Shaping a minibinder for a DUF7147 protein

The target is a DUF7147 domain-containing protein from Bacillaceae, or possibly one domain of it.

Target sequence: MNQRVIKLGNGYADFFELMELAVTNQSRLIACFQLETLDDRISLGIVLKPAKHPSTFMPIYLCLEGFKRDSKRVHQFQEFANQEGHTLHTVAVKPLNLFYDDEQYARYLIGLLRSQRVLPPMG

The 86-residue starting binder: MRVLEIDFSKREGIIRTVIKLLEEALRRGYSVLFVLYKNGKEVKRAEFRIRSEDSLFQAGKEFLKIKRIVLENGIGLYDLKVYARR

Predicted complex (target, then binder):
Amino acid sequence: MNQRVIKLGNGYADFFELMELAVTNQSRLIACFQLETLDDRISLGIVLKPAKHPSTFMPIYLCLEGFKRDSKRVHQFQEFANQEGHTLHTVAVKPLNLFYDDEQYARYLIGLLRSQRVLPPMG
Amino acid sequence: MRVLEIDFSKREGIIRTVIKLLEEALRRGYSVLFVLYKNGKEVKRAEFRIRSEDSLFQAGKEFLKIKRIVLENGIGLYDLKVYARR
């Protein structure tokens, strides 16, 4: 199954877009996750099942490294996951700036999320 | 005073448009008022003094609740006006 990271940005509008995607696609929502770097940069993301048509990939929507651990947005995202009965996966990650480009980071992230069982195994 | 009329039949940019208004309200110290009409009759209103990240977030959450009500009950039946004022 093809899995694809879709970066939304890290502003307020991007956070609200992430929340809207999660709410309007609840039937497809597989996982909610939080990525944490050693210097406490927080990313927030969701994993959806593929849409029926025409999509054939599993989207991973991501607001990358724009949040602090104690921010309101992180707290609200955690509360959303809990209220909706989804497991919030917290995953330690290398910061984006250690990677050559976004493609290398995405491959790293997908591999890591599979190893942490945030993503389903290949298939 | 600034007024936005939200057209829910347009699927792109509505969230971004409203959140950008909330960001402007935070910078300028404005209040934001949502007024939802069904078939021309007011059915819901909510006002937020946008003074902090917390108040911006609460207003954004209210907008998403309104959007859900509209989408679940029929987009052609509703109009939303968003007012920004001191």
């Amino acid at each position: 199954m093809n899995q694809r990271v879709i970066k939304l940005g890290n502003g307020y509008a991007d956070f609200f877009e992430l929340m809207e995607l999660a709410v309007t696609n609840q039937s497809r929502l597989i996982a909610c996750f939080q990525l944490e770097t050693l210097d406490d940069r927080i990313s927030l993301g969701i994993v959806l099942k593929p849409a029926k048509h025409p999509s054939t990939f599993m989207p991973i929507y991501l607001c990358l490294e724009g949040f602090k651990r104690d921010s309101k947005r992180v707290h609200q995202f955690q509360e959303f996951a809990n209220q909706e009965g989804h497991t919030l996966h917290t995953v330690a990650v290398k910061p984006l700036n250690l990677f050559y480009d976004d493609e290398q980071y995405a491959r790293y992230l997908i591999g890591l999320l599979r190893s942490q069982r945030v993503l389903p195994p290949m298939g | 005073m600034r007024v936005l009329e939200i057209d829910f039949s347009k699927r792109e940019g509505i969230i971004r448009t409203v959140i950008k208004l909330l960001e402007e309200a935070l910078r300028r110290g404005y209040s934001v008022l949502f007024v939802l009409y069904k078939n021309g009759k007011e059915v819901k209103r909510a006002e937020f003094r946008i003074r902090s990240e917390d108040s911006l977030f609460q207003a954004g959450k209210e907008f998403l609740k309104i959007k859900r009500i509209v989408l679940e009950n029929g987009i052609g039946l509703y109009d939303l006006k968003v007012y920004a004022r001191r």

The site is helical. One stretch of the target supplies aromatic Y12, F15 and F16, aliphatic A13, M19 and V23, and acidic D14, E17 and E20. Target residues T24, K72, R73, Q76 and E84 add polar and charged groups. The binder meets them with its first and second helices.

All the structures and binding effects here are computed, not measured. Each trial mutates the baseline, meaning the best design so far, and is compared with it. Mutations always refer to the binder.

1. What happens when R49K and R68S go in together? The design is less likely to bind, by the model, and both are dropped. R49, on strand 3, has no lasting target contact, while R68, on helix 2, rests against target V23. Serine may be too short to replace it, but the variant's pose is uncertain and the two effects can't be separated.

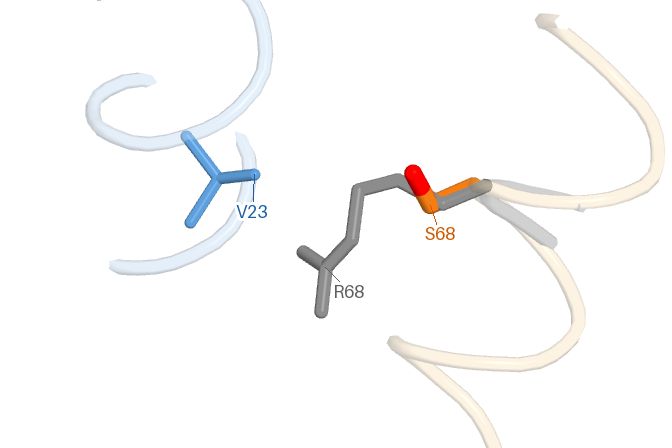
R68S near target V23, with the old side chain gray, the new one orange and the target blue. Here and below, any dashes link polar atoms that lie close in one sampled model; the description keeps to bonds found in a majority of the models.

2. How does E23K fare on helix 1? The model makes binding less likely, so glutamate stays. E23 lies against target Y12, and the lysine variant has no dependable placement. Reversing the charge may be unwelcome here, though the contacts don't show why.

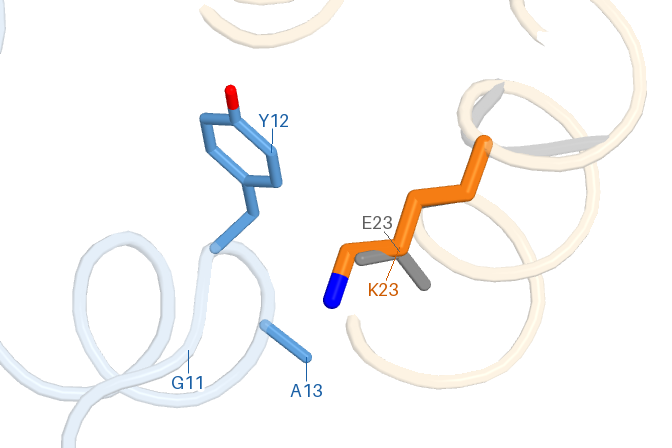
E23K laid onto the earlier pose, with target G11, Y12 and A13.

3. What about F57I, on helix 2? The predicted chance of binding is about the same, and the baseline stands. F57 nestles among target F15, F16, K72 and Q76. Isoleucine keeps the hydrophobic character, which may be enough, but its contacts can't be reliably modelled.

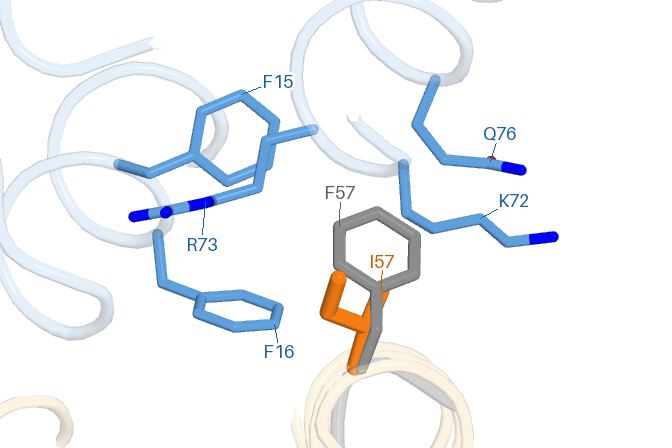
F57I laid onto the earlier pose, with target F15, F16, K72, R73 and Q76.

4. What do E23F and L64G do as a pair? They leave the design less likely to bind, by the model, and are discarded. E23 touches target Y12, and L64, on helix 2, covers target F16. Glycine removes that hydrophobic cover and tends to loosen helices, making it a plausible culprit, although no clear pose confirms this.

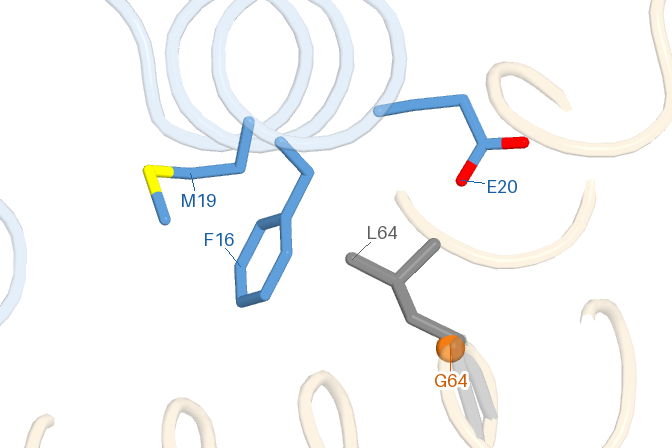
L64G laid onto the earlier pose, with target F16, M19 and E20.

5. How does helix 2 respond to F57M with G60L? Binding becomes less likely in the model, and neither is kept. Methionine replaces the ring lying against target F15 and F16, while leucine adds bulk where G60 just grazes target F16. Crowding is one possibility, but the complex is too uncertain to tell.

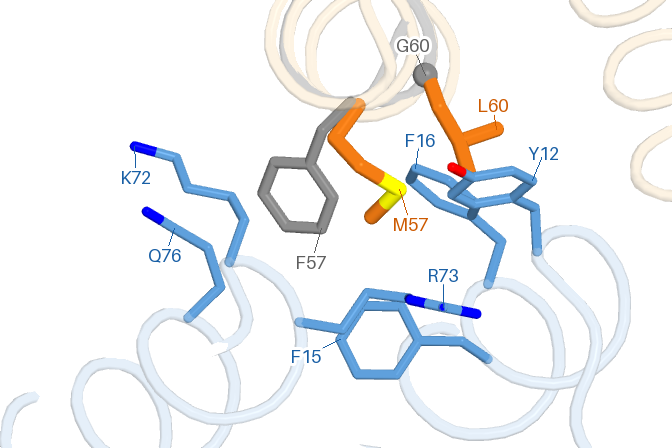
F57M and G60L laid onto the earlier pose, with target residues including Y12, F15 and F16.

6. Does D79N, on strand 4, make a difference? By the model, this design is more likely to bind, and it becomes the baseline. The mutation removes a negative charge, but neither side chain keeps contact with the target. Elsewhere, binder K67 stops packing against target E20. The contacts don't explain the gain.

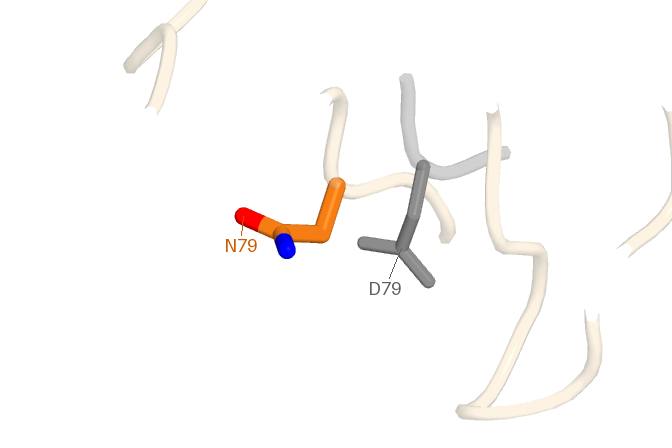
D79N, with no target residue close enough to draw.

7. What comes of I15A together with L71A? The design is far more likely to bind, by the model, and both carry forward. On helix 1, I15 lay against target F16, E17 and E20. Alanine keeps F16 and E20 and adds a backbone hydrogen bond to the latter. Position 71, on helix 2, has no steady contact before or after. Binder R16 gains a salt bridge to target E17, and binder K61 and L64 reach target Q76 and M19, respectively. Binder E23 loses target Y12, and binder E53 loses target K72 and R73. Smaller side chains may let the helices settle differently, though neither mutation can be credited alone.

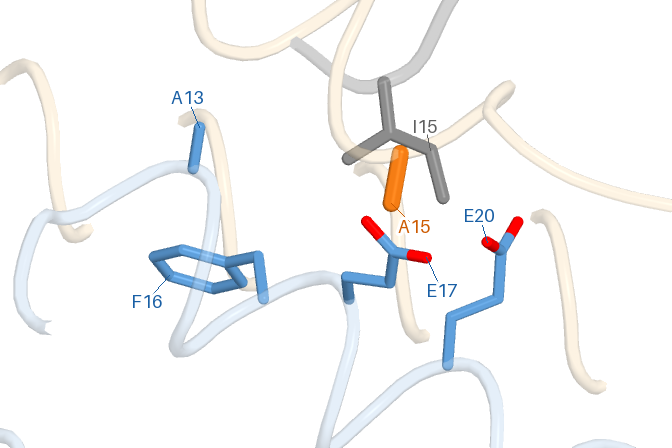
I15A with target A13, F16, E17 and E20.

8. And D54T with G60A, both on helix 2? This pair is far less likely to bind, by the model, and is set aside. Threonine lacks the charge behind D54's salt bridge to target K72, and alanine adds a methyl group beside target F16. Either could be responsible, and the model finds no convincing pose.

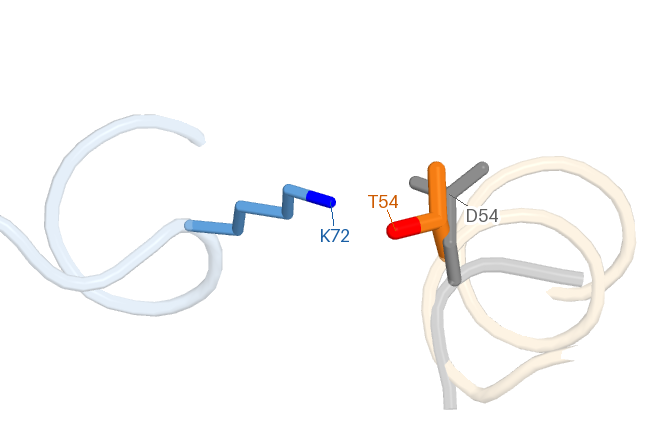
D54T with target K72.

9. What does the charge reversal E53K do? The modelled likelihood of binding hardly moves, so it isn't adopted. E53, on helix 2, leans on target Y12, whereas lysine only brushes it. With its salt bridge to target R73 already gone, this glutamate seems to contribute little.

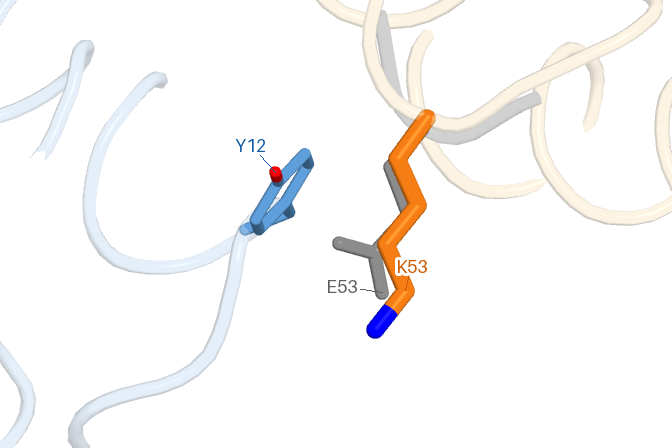
E53K with target Y12.

10. What happens with G60K alone? The model rates it far less likely to bind, and glycine remains. G60 skims target F16, and the lysine variant can't be placed reliably. Every design with leucine, alanine or lysine here has lost ground, suggesting that helix 2 leaves no room for a side chain at this spot.

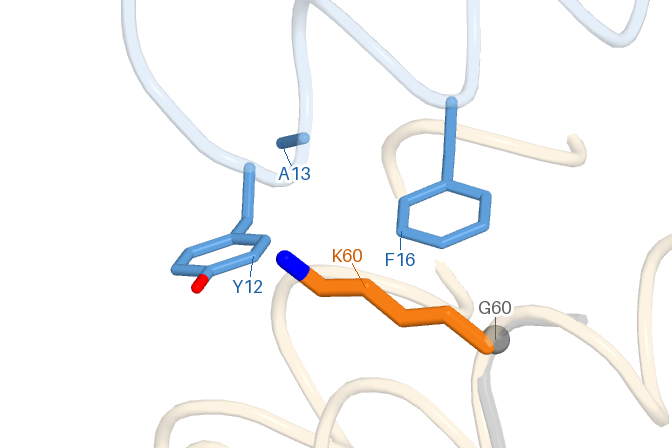
G60K laid onto the earlier pose, with target Y12, A13 and F16.

11. How do E23F and K67Y work together? The design is about as likely to bind as the baseline, by the model, so neither stays. F23 packs against target Y12, which glutamate only grazed. On helix 2, Y67 trades lysine's salt bridge with target E20 for a hydrogen bond and still lies against E20 and T24. Binder A71 gains target T24, while binder I19 loses target Y12. These exchanges may simply cancel.

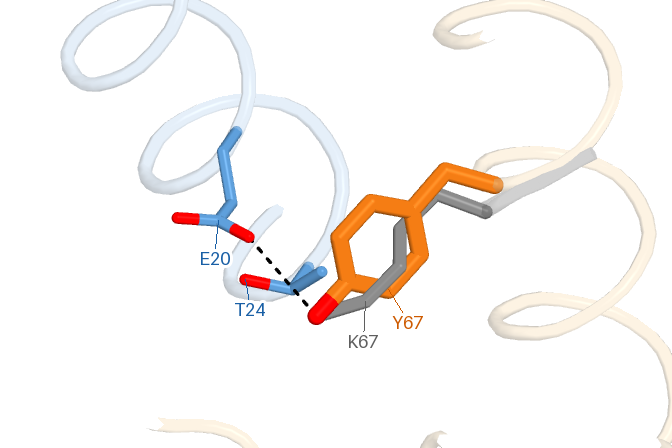
K67Y with target E20 and T24.

12. What is the effect of I75P, in a loop? Binding is more likely, according to the model, and this is the new baseline. Neither residue holds a contact with the target. Proline restricts the backbone and might steady the loop, but the interface offers no explanation.

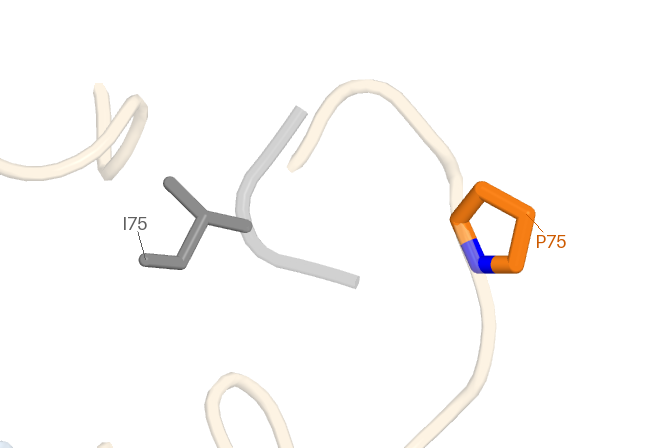
I75P, with the old binder laid onto the new pose and no target residue close enough to draw.

13. Does I14L matter on helix 1? Predicted binding is essentially unchanged, and isoleucine stays. Both residues hydrogen-bond to target E20 through the backbone, which needs no particular side chain. Binder R11 picks up packing and a hydrogen bond at target T24, and binder E12 meets target L21, without evident benefit.

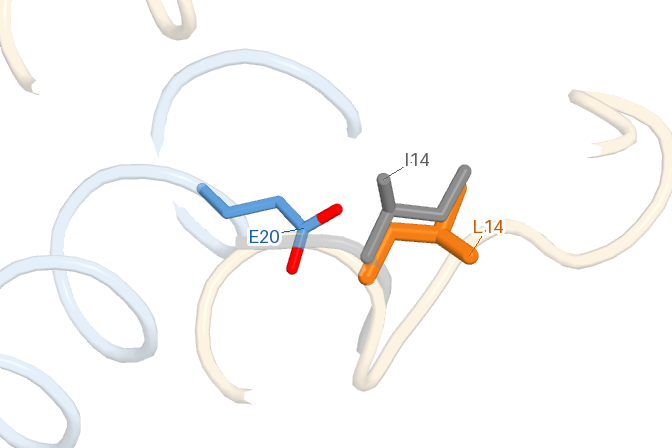
I14L with target E20.

14. What follows from F48Y plus K67A? The model finds the design more likely to bind, and both join the baseline. Position 48, on strand 3, stays clear of the target. K67 packed against target E20 and formed a salt bridge with it, while alanine only brushes target V23 and T24. Binder L64 now reaches target E20, and binder A71 reaches target T24. That salt bridge looks dispensable, and trimming lysine may permit a closer fit, but F48Y could also contribute.

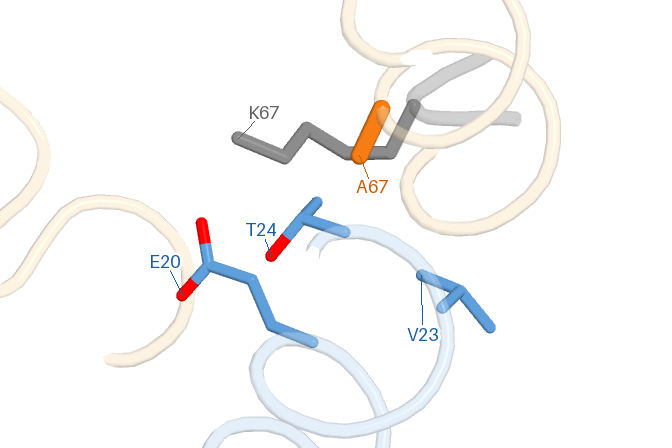
K67A with target E20, V23 and T24.

15. What do I14T and G76E bring? The odds of binding stay about level in the model, and neither is retained. I14 now only grazes target E20, and threonine makes a hydrogen bond to it. Loop position 76 makes no steady contact either way. The added bond may only replace one that water would supply.

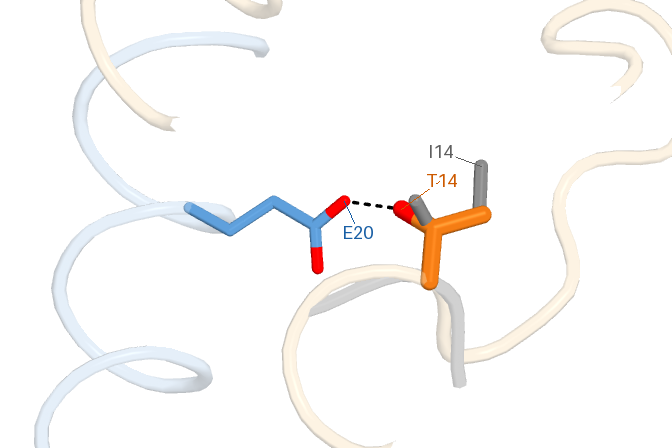
I14T with target E20.

16. And if I14T is paired with L56K? By the model, binding is no more or less likely, so the baseline holds. This time threonine, like isoleucine, merely skims target E20. On helix 2, lysine lies against target Y12 as leucine did, its long carbon chain presumably serving the same purpose.

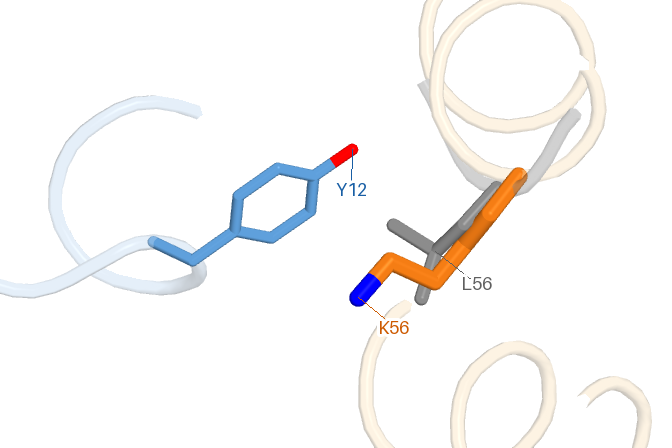
L56K with target Y12.

17. How does R68P play out? The design is far less likely to bind, by the model, and arginine is kept. R68 now forms a salt bridge with target E84, whereas proline holds no contact, and binder F63 also loses target E20. Proline probably distorts helix 2 as well as removing the charge. The earlier serine variant also lacked arginine's reach and lost ground.

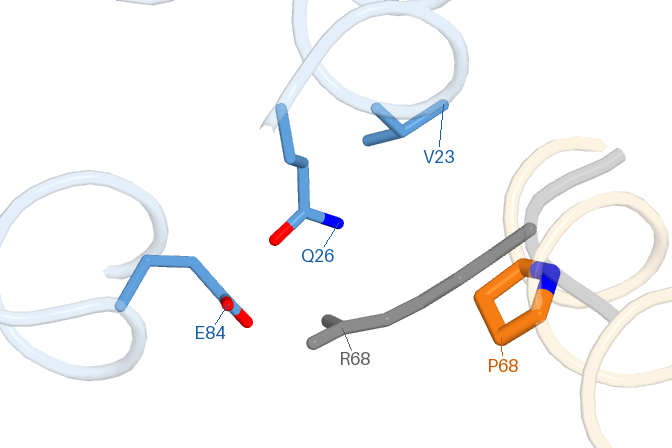
R68P with target V23, Q26 and E84.

18. What about E47K, on strand 3? It leaves the predicted chance of binding much as it was and isn't taken up. Neither residue engages the target, which probably explains the tolerance. Binder R16 stops packing against target A13, at no apparent cost.

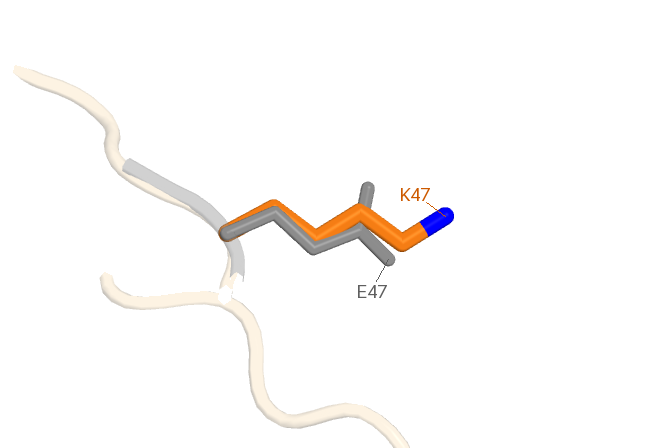
E47K, with no target residue close enough to draw.

19. Does I6V, on strand 1, change anything? The model sees about the same likelihood of binding, and the baseline is retained. Neither side chain has a lasting target contact, and the fold seems to accept a slightly smaller hydrophobic residue.

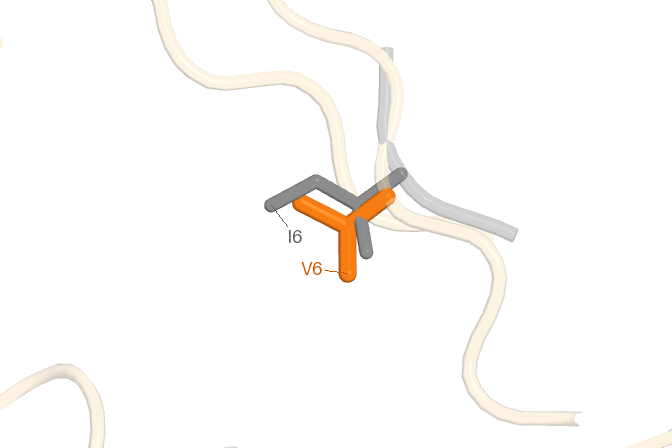
I6V, with no target residue close enough to draw.

The best design overall comes from trial 14 and carries I15A, F48Y, K67A, L71A, I75P and D79N. By the model, it is far more likely to bind than the start, and its interface is predicted with confidence.

Final sequence: MRVLEIDFSKREGIARTVIKLLEEALRRGYSVLFVLYKNGKEVKRAEYRIRSEDSLFQAGKEFLKIARIVAENGPGLYNLKVYARR

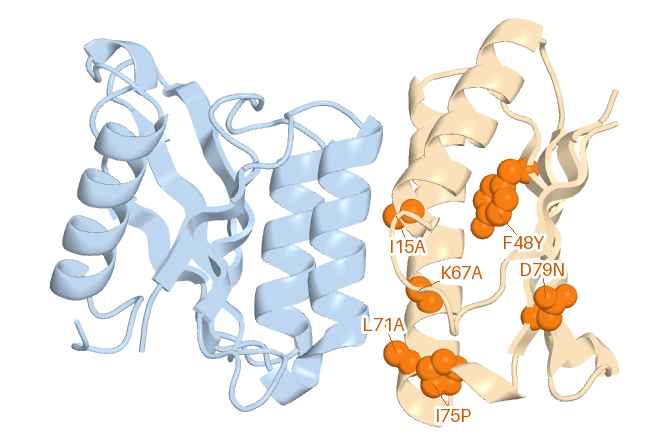
The final complex, with the target pale blue, the binder pale orange and side chains that differ from the start as orange spheres.

The predictions favor a hydrophobic center over target Y12 and F16, supplied by binder I19, L56, F57 and L64, with L64 also covering target M19. There is some latitude: isoleucine is tolerated at 57, as is lysine at 56 in the pairing tried. Around this center they favor complementary charges, with binder R16 facing target D14 and E17, binder D54 facing target K72, and binder R68 facing target E84. Binder K61 and F63 add packing against target Q76 and E20, respectively.

Small side chains appear to suit binder positions 15, 67 and 71, near target E20 and T24, though each alanine arrived in a pair. Away from the interface, the model prefers P75 and N79. Its results argue against anything larger than glycine at 60, proline at 68 and lysine at 23, and, less certainly, against stripping away L64 or the charge of D54.